# A minibinder against the RelE toxin, edit by edit

The binder covers a surface of RelE formed by the N-terminal strand, the short helix after it and one face of the C-terminal helix. RelE is the toxin of the RelE/RelB toxin-antitoxin system, here from Pseudomonadota. Every structure and outcome below is a computational prediction, with no binding measurement behind it.

Target sequence: MLTTITELPEYIKRADSLLTDFERRAVIDYLAEHPLAGDVMEGTGGIRKLRWGRGSKGKSGGVRVIYYYHDQRIPLYLLTMFGKGERANLSKADRNALSRLVSILVRTALEVNHG

Starting binder, 94 residues: MSSYERAIYALSYVRQRPGIIRLEIDPKTGDAKFIAILPNGKSVTLVIKEKKIKVIAKGKEESEDISKENEKKVLKKFGKKVVKKLDELEKESQ

Predicted structure:
């Protein structure tokens, strides 16, 4: 059974800039089937990074998809994306902001699922 | 809660199913919108403004006032409305 994919605002903005519509669909379809494919980023509370290859923009190639997945009861959240040449890793400030967002997502899920 | 946080709260009441949810924020107003899109292309939109919440499906709109005092109750109610409208749209495609 496929997991619901939720695109958050920063992800939408980045994906509009970095991917074609076809590539956006391909990422979504892949993660809906393989939600655990990305590597967990240590110290982030379960945020994952998926390296995604691209052919359409030539040699610059890949993007990194940053997402959160807890389990099948909660949507997979597409948090942000960046190009391979843009940066190697998230900044400390970016990681802190994403961790705060994940805390909201987790807290809200616990309230709803237990109430 | 901000309109963004309100949208996340309401989304938590929307049970998982095949499809995509897109969460958008108007950068000028901070208004939030999430669009739940079924595999058949039909969709339900929830709009969350500072003082008003709306659900839109099939060109029809339901709205209600929202405030800090009632926000969790209203968000739960409208999250469940999104589920109901998505269920209806799925049945129409069968």

The binder's first helix lies along target Leu101, Ile104, Leu105, Thr108 and Val112. A loop then passes target Thr4 and Gln72 and leads into the binder's first strand, which pairs with the backbone of target Ile5 and Glu7. Each variant is made from the incumbent, the best design so far, and compared with it.

## 1. R15K

When R15K is applied, predicted binding should stay about the same. Binder Arg15, in the loop after the first helix, has no lasting contact with the target, and lysine only grazes target Thr4. Both side chains are long and positive, which may be why the exchange matters little. The starting design remains the incumbent.

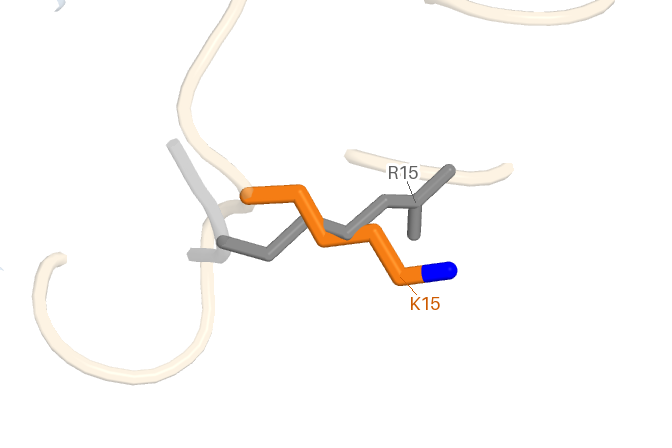
R15K is shown with the old side chain gray and the new one orange; target residues, blue in close-ups, are too distant to appear here. Only one of the repeated predictions is pictured each time, with dashes for its possible hydrogen bonds; only those that persist from model to model count as bonds in the text.

## 2. I8V/Q16Y

Following I8V/Q16Y, the complex is predicted to be less stable. In the binder helix, valine keeps isoleucine's contact with target Leu105. In the loop, binder Gln16 hydrogen-bonds to the backbone of target Thr4, Gln72 and Ile74 and rests against Pro75. Tyrosine instead lies against target Met1, Gln72 and Arg73, bonding to the backbone of the latter two, while binder Tyr9 picks up target Glu111. The rearranged loop bonds may be the cost, but the edits are not separated. Neither is kept.

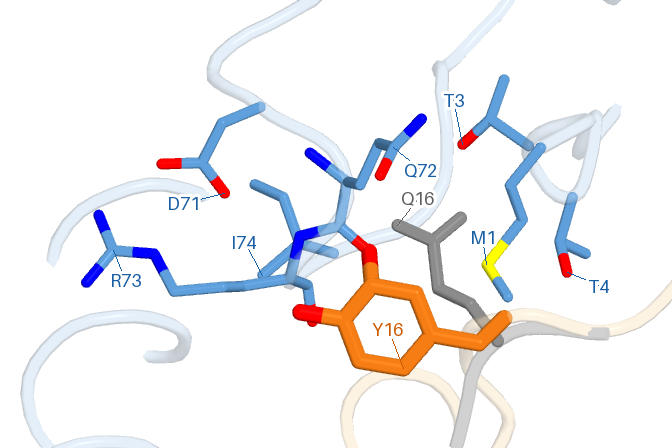
Q16Y is shown among target residues including Met1, Thr4, Gln72, Arg73 and Ile74.

## 3. L23E

Carrying L23E, the modelled complex appears far less stable than the incumbent. Binder Leu23, on the first strand, pairs its backbone with target Glu7 and sets its side chain against target Leu8 and Pro9. With glutamate, the binder cannot be placed reliably. A likely reason is the cost of stripping water from a charged group at a nonpolar patch. Leucine stays.

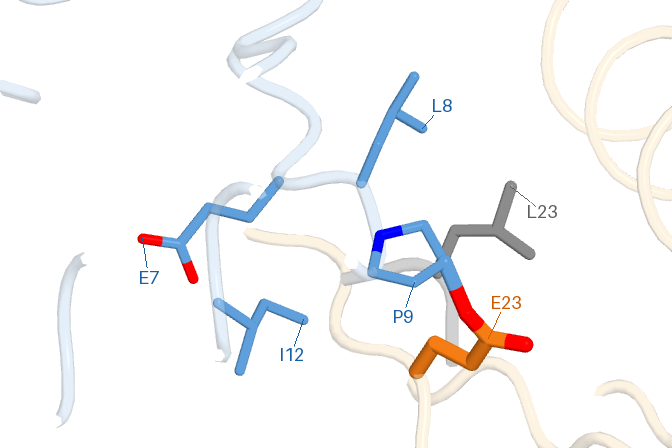
L23E is shown with target Glu7, Leu8, Pro9 and Ile12.

## 4. R22K/L23R

R22K/L23R is predicted to make the binder hold the target far worse. Binder Arg22 lies against target Glu7 and Ile12 and forms a salt bridge with that glutamate, although the like charge of target Arg24 is close. The variant has no trustworthy placement, so its contacts cannot be read. The lysine may contribute, but both charges have now fared badly in place of binder Leu23, suggesting that target Leu8 and Pro9 need a nonpolar partner. Both edits are dropped.

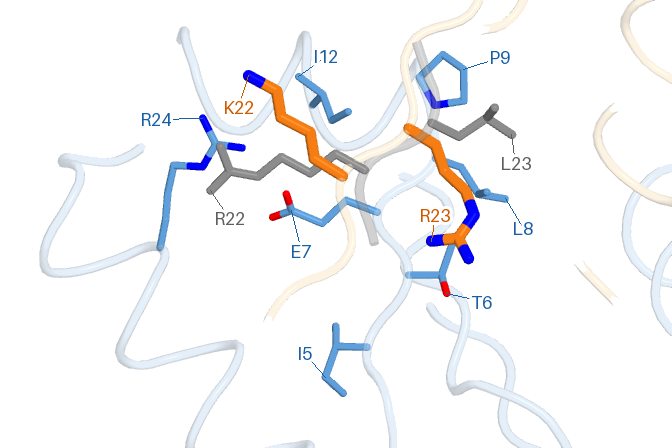
R22K/L23R is laid onto the earlier design's pose, beside target Glu7, Leu8, Pro9, Ile12 and Arg24.

## 5. S12N

When S12N is applied, contact with the target is expected to strengthen. Binder Ser12, in the first helix, touches target Val112; asparagine keeps that contact and also reaches target Ala109. The longer side chain may fit more closely against the target helix, though the added contact need not be the cause of the gain. This variant becomes the incumbent.

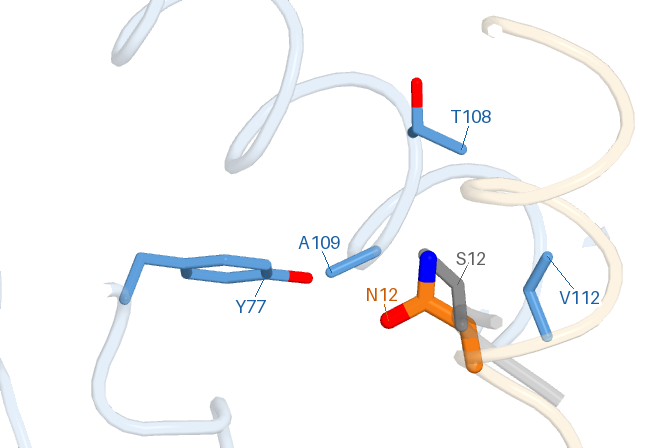
S12N is shown with target Tyr77, Thr108, Ala109 and Val112.

## 6. L11F/R15Q

Following L11F/R15Q, the computed complex is far less stable. Binder Leu11, in the helix, sits against target Thr6 and Pro75, whereas phenylalanine meets target Pro75 and Tyr77. Glutamine at binder position 15 gives up arginine's faint touch on target Thr4. Since that touch is marginal, a rigid ring crowding the leucine's space is a plausible explanation, though it is not tested alone. The incumbent stands.

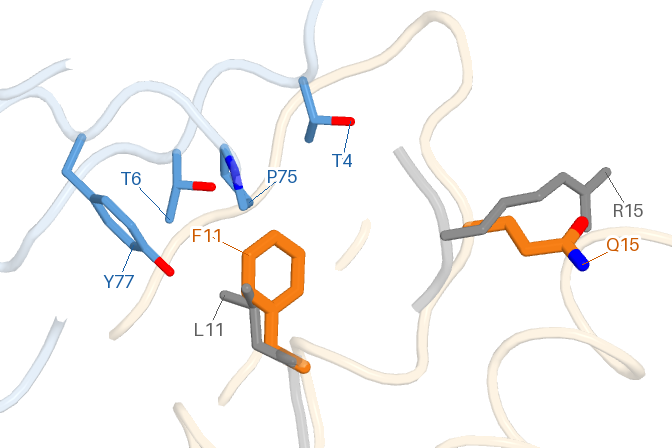
L11F/R15Q is shown with target Thr4, Thr6, Pro75 and Tyr77.

## 7. N12A

Carrying N12A, the modelled complex appears about as stable as the incumbent. Alanine keeps target Val112 but no longer reaches target Ala109. Elsewhere, binder Gly19 gains a backbone hydrogen bond with target Ile5, while binder Leu11 loses target Thr6 and binder Gln16 loses its bond to target Gln72. These shifts may offset one another, and alanine's preference for helices may help. The contact with target Ala109 seems dispensable, but asparagine is carried forward.

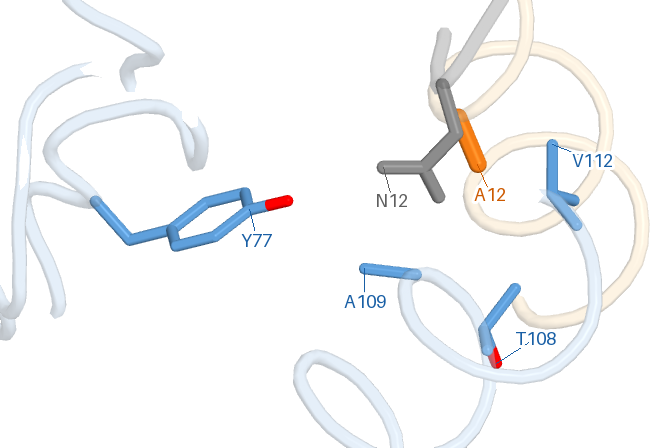
N12A is shown beside target Tyr77, Thr108, Ala109 and Val112.

## 8. R17E

R17E makes the binder's predicted grip on the target weaker. Binder residue 17, in the loop, hydrogen-bonds through its backbone to target Thr4 with either side chain. The losses fall on its neighbours: binder Gln16 no longer bonds to the backbone of target Thr4, and binder Pro18 leaves target Leu2. Reversing the charge may therefore act indirectly, by shifting the loop. Arginine stays.

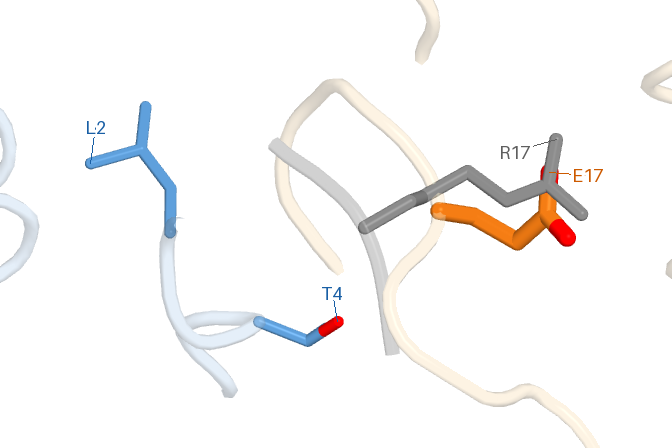
R17E is shown with target Leu2 and Thr4.

## 9. I8K

When I8K is applied, binding is predicted to weaken sharply. Binder Ile8 presses against target Leu105 and Thr108 where the two helices meet, and with lysine no dependable bound arrangement emerges. The edit probably forces a charge into a largely nonpolar seam. It is not kept.

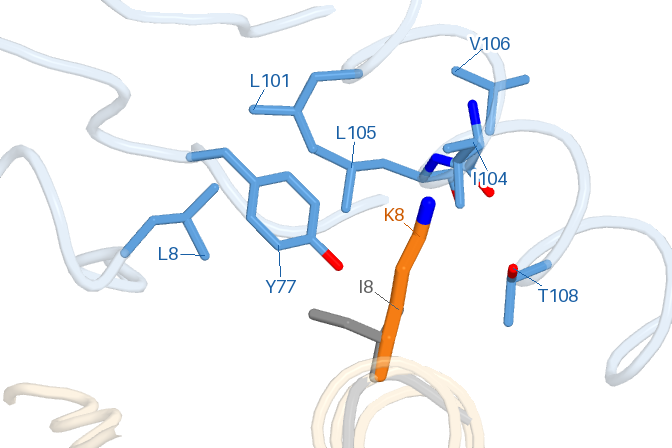
I8K is laid onto the earlier design's pose, among target residues including Tyr77, Leu101, Ile104, Leu105 and Thr108.

## 10. Y13F

Following Y13F, the predicted complex is about equally stable. At binder position 13, late in the helix, either ring rests on target Val112. The hydroxyl therefore seems to add little, as might be expected opposite a hydrocarbon side chain. The incumbent keeps tyrosine.

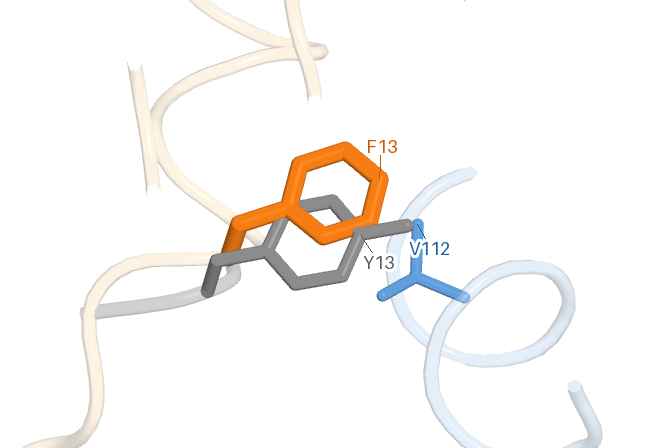
Y13F is shown next to target Val112.

## 11. Y9A/Q16R

Carrying Y9A/Q16R, the computed complex appears far less stable than the incumbent. In the helix, binder Tyr9 covers target Thr108 and Val112, which alanine scarcely reaches. Arginine at binder position 16 has a backbone hydrogen bond to target Thr4 but lacks glutamine's bonds to target Gln72 and Ile74. Binder Lys72 also loses its salt bridge with target Glu111, while binder Arg15 gains packing and a hydrogen bond at target Arg73. Thinner helix packing and a looser loop could both contribute. Neither edit is kept.

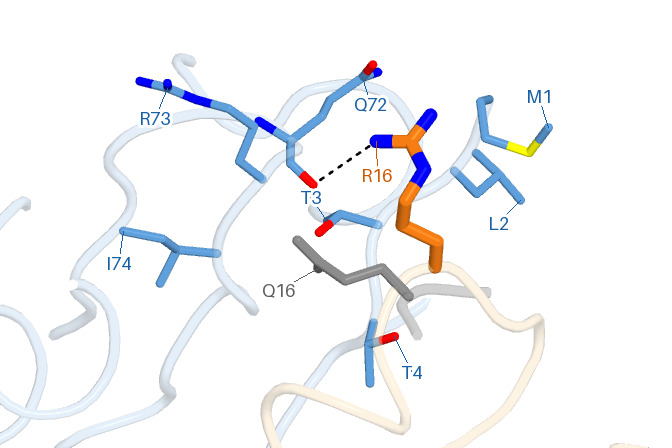
Q16R is shown with target residues including Met1, Thr4, Gln72, Arg73 and Ile74.

## 12. E24Y

E24Y is predicted to make the design bind the target better. Binder Glu24, on the first strand, only brushes target Ile12, whereas tyrosine settles against it. An aromatic face plausibly suits that hydrophobic side chain better than a carboxylate does. The gain comes even though binder Leu11 loses target Thr6 and binder Gln16 loses its bond to the backbone of target Thr4. The new incumbent carries S12N/E24Y.

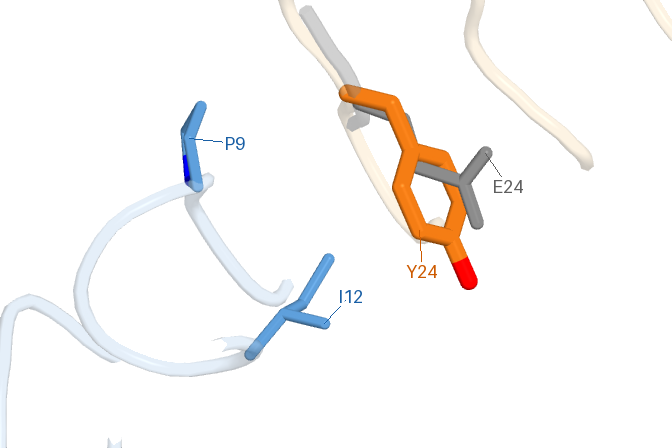
E24Y is shown with target Pro9 and Ile12.

## 13. Q16M/L23A

When Q16M/L23A is applied, the hold on the target is expected to weaken greatly. Methionine lacks the amide with which binder Gln16 bonds to the backbone of target Gln72, and it only skims target Thr3 and Thr4. Alanine at binder position 23 preserves the pairing with target Glu7 and contact with target Leu8, but falls short of target Pro9. Binder Leu11 also loses target Tyr77, and a new salt bridge from binder Glu5 to target Arg107 does not compensate. Either edit could be responsible, and both are dropped.

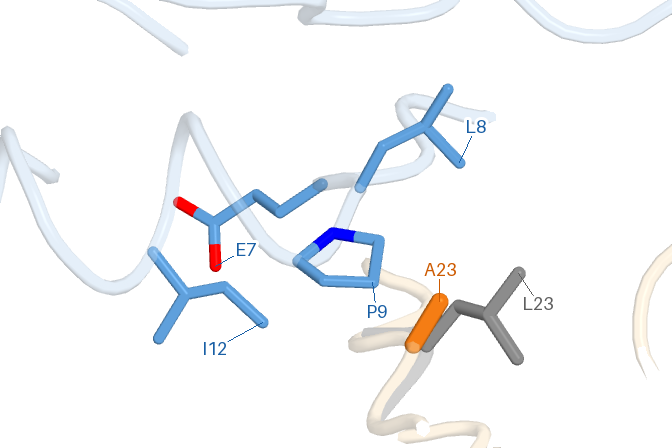
L23A is shown beside target Glu7, Leu8, Pro9 and Ile12.

## 14. L11V

Following L11V, the modelled complex is about as stable as before. Valine keeps binder Leu11's contact with target Tyr77 and adds target Pro75. Binder Leu23 gains target Thr6, while binder Tyr4 loses target Leu101. This helix position seems to accept a smaller aliphatic side chain, with some redistribution of packing. Leucine is retained.

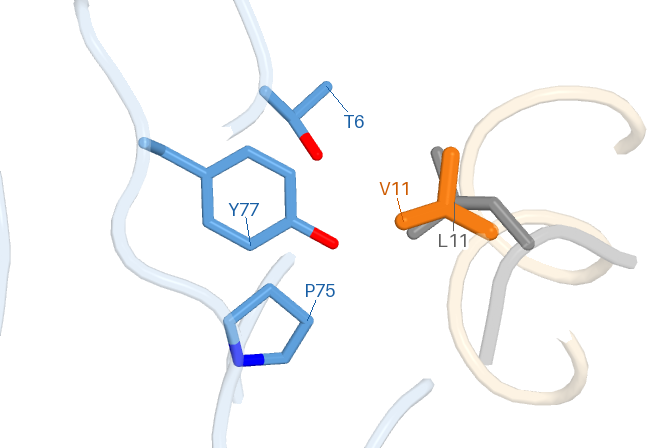
L11V is shown with target Thr6, Pro75 and Tyr77.

## 15. Y4F/I8V

Carrying Y4F/I8V, the predicted complex appears more stable than the incumbent. Early in the helix, binder Tyr4 touches target Pro9 and Leu101; phenylalanine keeps only the leucine. Binder Val8 meets target Leu105 and Thr108 just as isoleucine does, and binder Glu5 gains a salt bridge with target Arg107.

Both edits trim a side chain while preserving nonpolar surface, which may let the helix seat better. The contacts do not show which matters more, and I8V also appears in the weaker variant 2 with a different partner. Both edits join the incumbent.

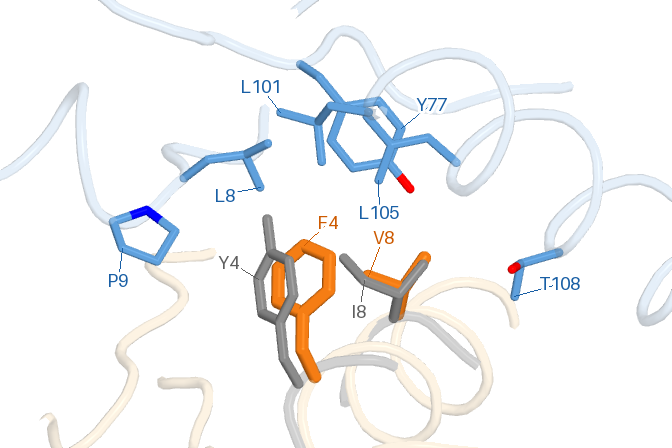
Y4F/I8V is shown with target Leu8, Pro9, Tyr77, Leu101, Leu105 and Thr108.

## 16. F4V/P18K

F4V/P18K makes the computed binding far worse. Binder Phe4 rests on target Leu101, and binder Pro18, in the loop, on target Leu2. Neither replacement keeps a consistent contact, although binder Arg15 gains target Arg73. Valine is probably too short to replace the ring, and removing proline may also loosen the loop; their shares cannot be separated. The incumbent is unchanged.

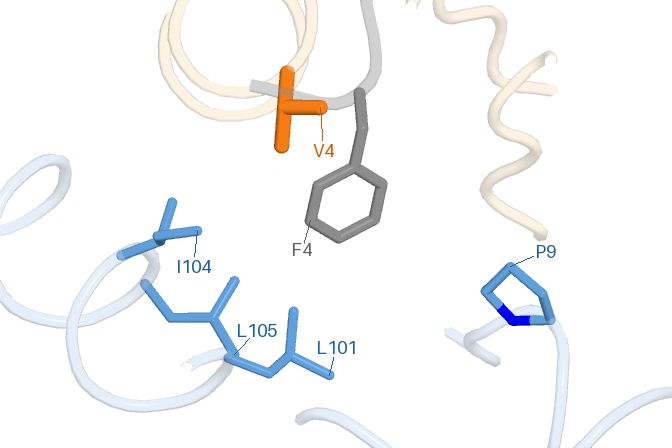
F4V is shown with target Pro9, Leu101, Ile104 and Leu105.

## 17. F4V/L11T

When F4V/L11T is applied, predicted affinity should fall steeply. Valine at binder position 4 hardly reaches target Leu101, and threonine at binder position 11 loses leucine's contact with target Tyr77. Threonine is close in size to the valine tolerated there, so its polarity may add to the loss. F4V is common to this variant and the previous one but is isolated in neither. Both edits are dropped.

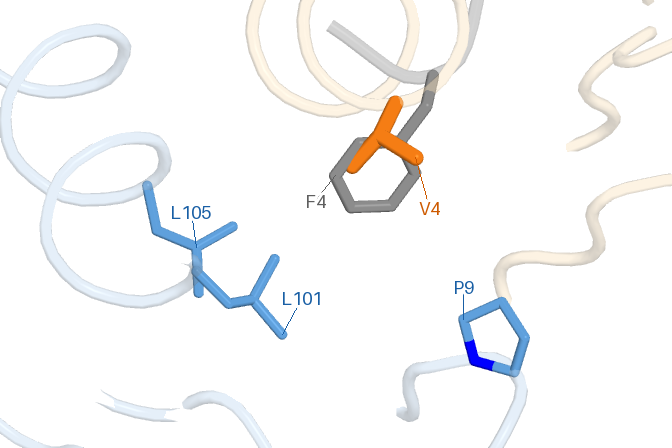
F4V is shown beside target Pro9, Leu101 and Leu105.

## 18. F4L

Following F4L, the complex is predicted to be less stable. Where binder Phe4 sits against target Leu101, leucine makes only glancing contact with target Leu101 and Ile104. This single edit suggests that hydrophobicity alone is insufficient here, and that the reach and flat face of a ring matter. Phenylalanine stays.

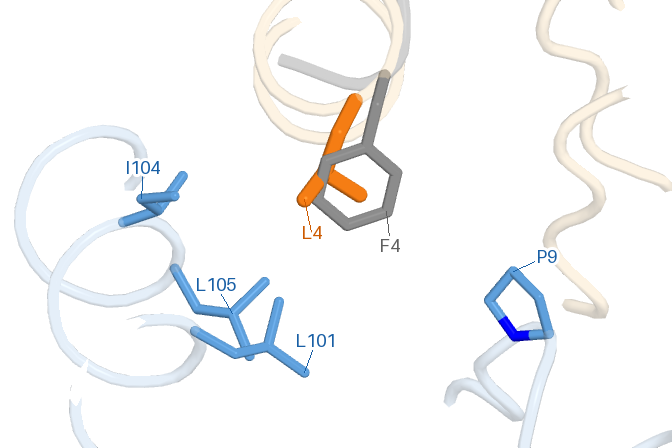
F4L is shown with target Pro9, Leu101, Ile104 and Leu105.

## The resulting design

The best design overall is variant 15, which carries Y4F/I8V/S12N/E24Y. It is predicted to bind far better than the starting design, and its interface is modelled with confidence.

Final binder: MSSFERAVYALNYVRQRPGIIRLYIDPKTGDAKFIAILPNGKSVTLVIKEKKIKVIAKGKEESEDISKENEKKVLKKFGKKVVKKLDELEKESQ

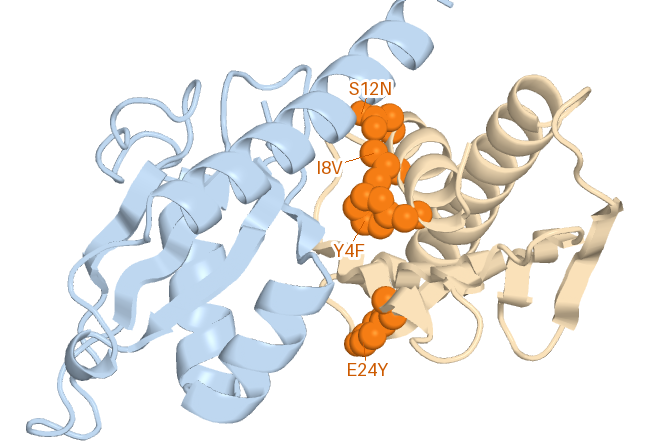
The whole final complex is shown with the target pale blue, the binder pale orange and the side chains that differ from the start as orange spheres.

## What RelE wants from a binder

Along the binder helix, the predictions favor a mostly nonpolar face with closely matched side chains. Position 4 does best with an aromatic ring against target Leu101, position 8 with valine or isoleucine against target Leu105 and Thr108, and position 11 with leucine or valine near target Tyr77. Around target Val112, the best design keeps binder Tyr9, while asparagine or alanine serves at position 12 and tyrosine or phenylalanine at position 13.

On the binder strand, they favor backbone pairing with target Ile5 and Glu7, leucine at position 23 against target Leu8 and Pro9, and tyrosine at position 24 against target Ile12. The best design also retains binder Arg22, salt-bridged to target Glu7, and binder Gln16, Arg17 and Pro18 in the loop, where position 15 accepts lysine as well as arginine.

The clearest things to avoid in the binder are lysine at position 8, glutamate at 17 or 23, and leucine in place of the ring at 4. The predictions also disfavor variants with valine at 4, alanine at 9, phenylalanine or threonine at 11, arginine or alanine at 23, or replacements at 16, 18 or 22, although that evidence comes only from paired edits.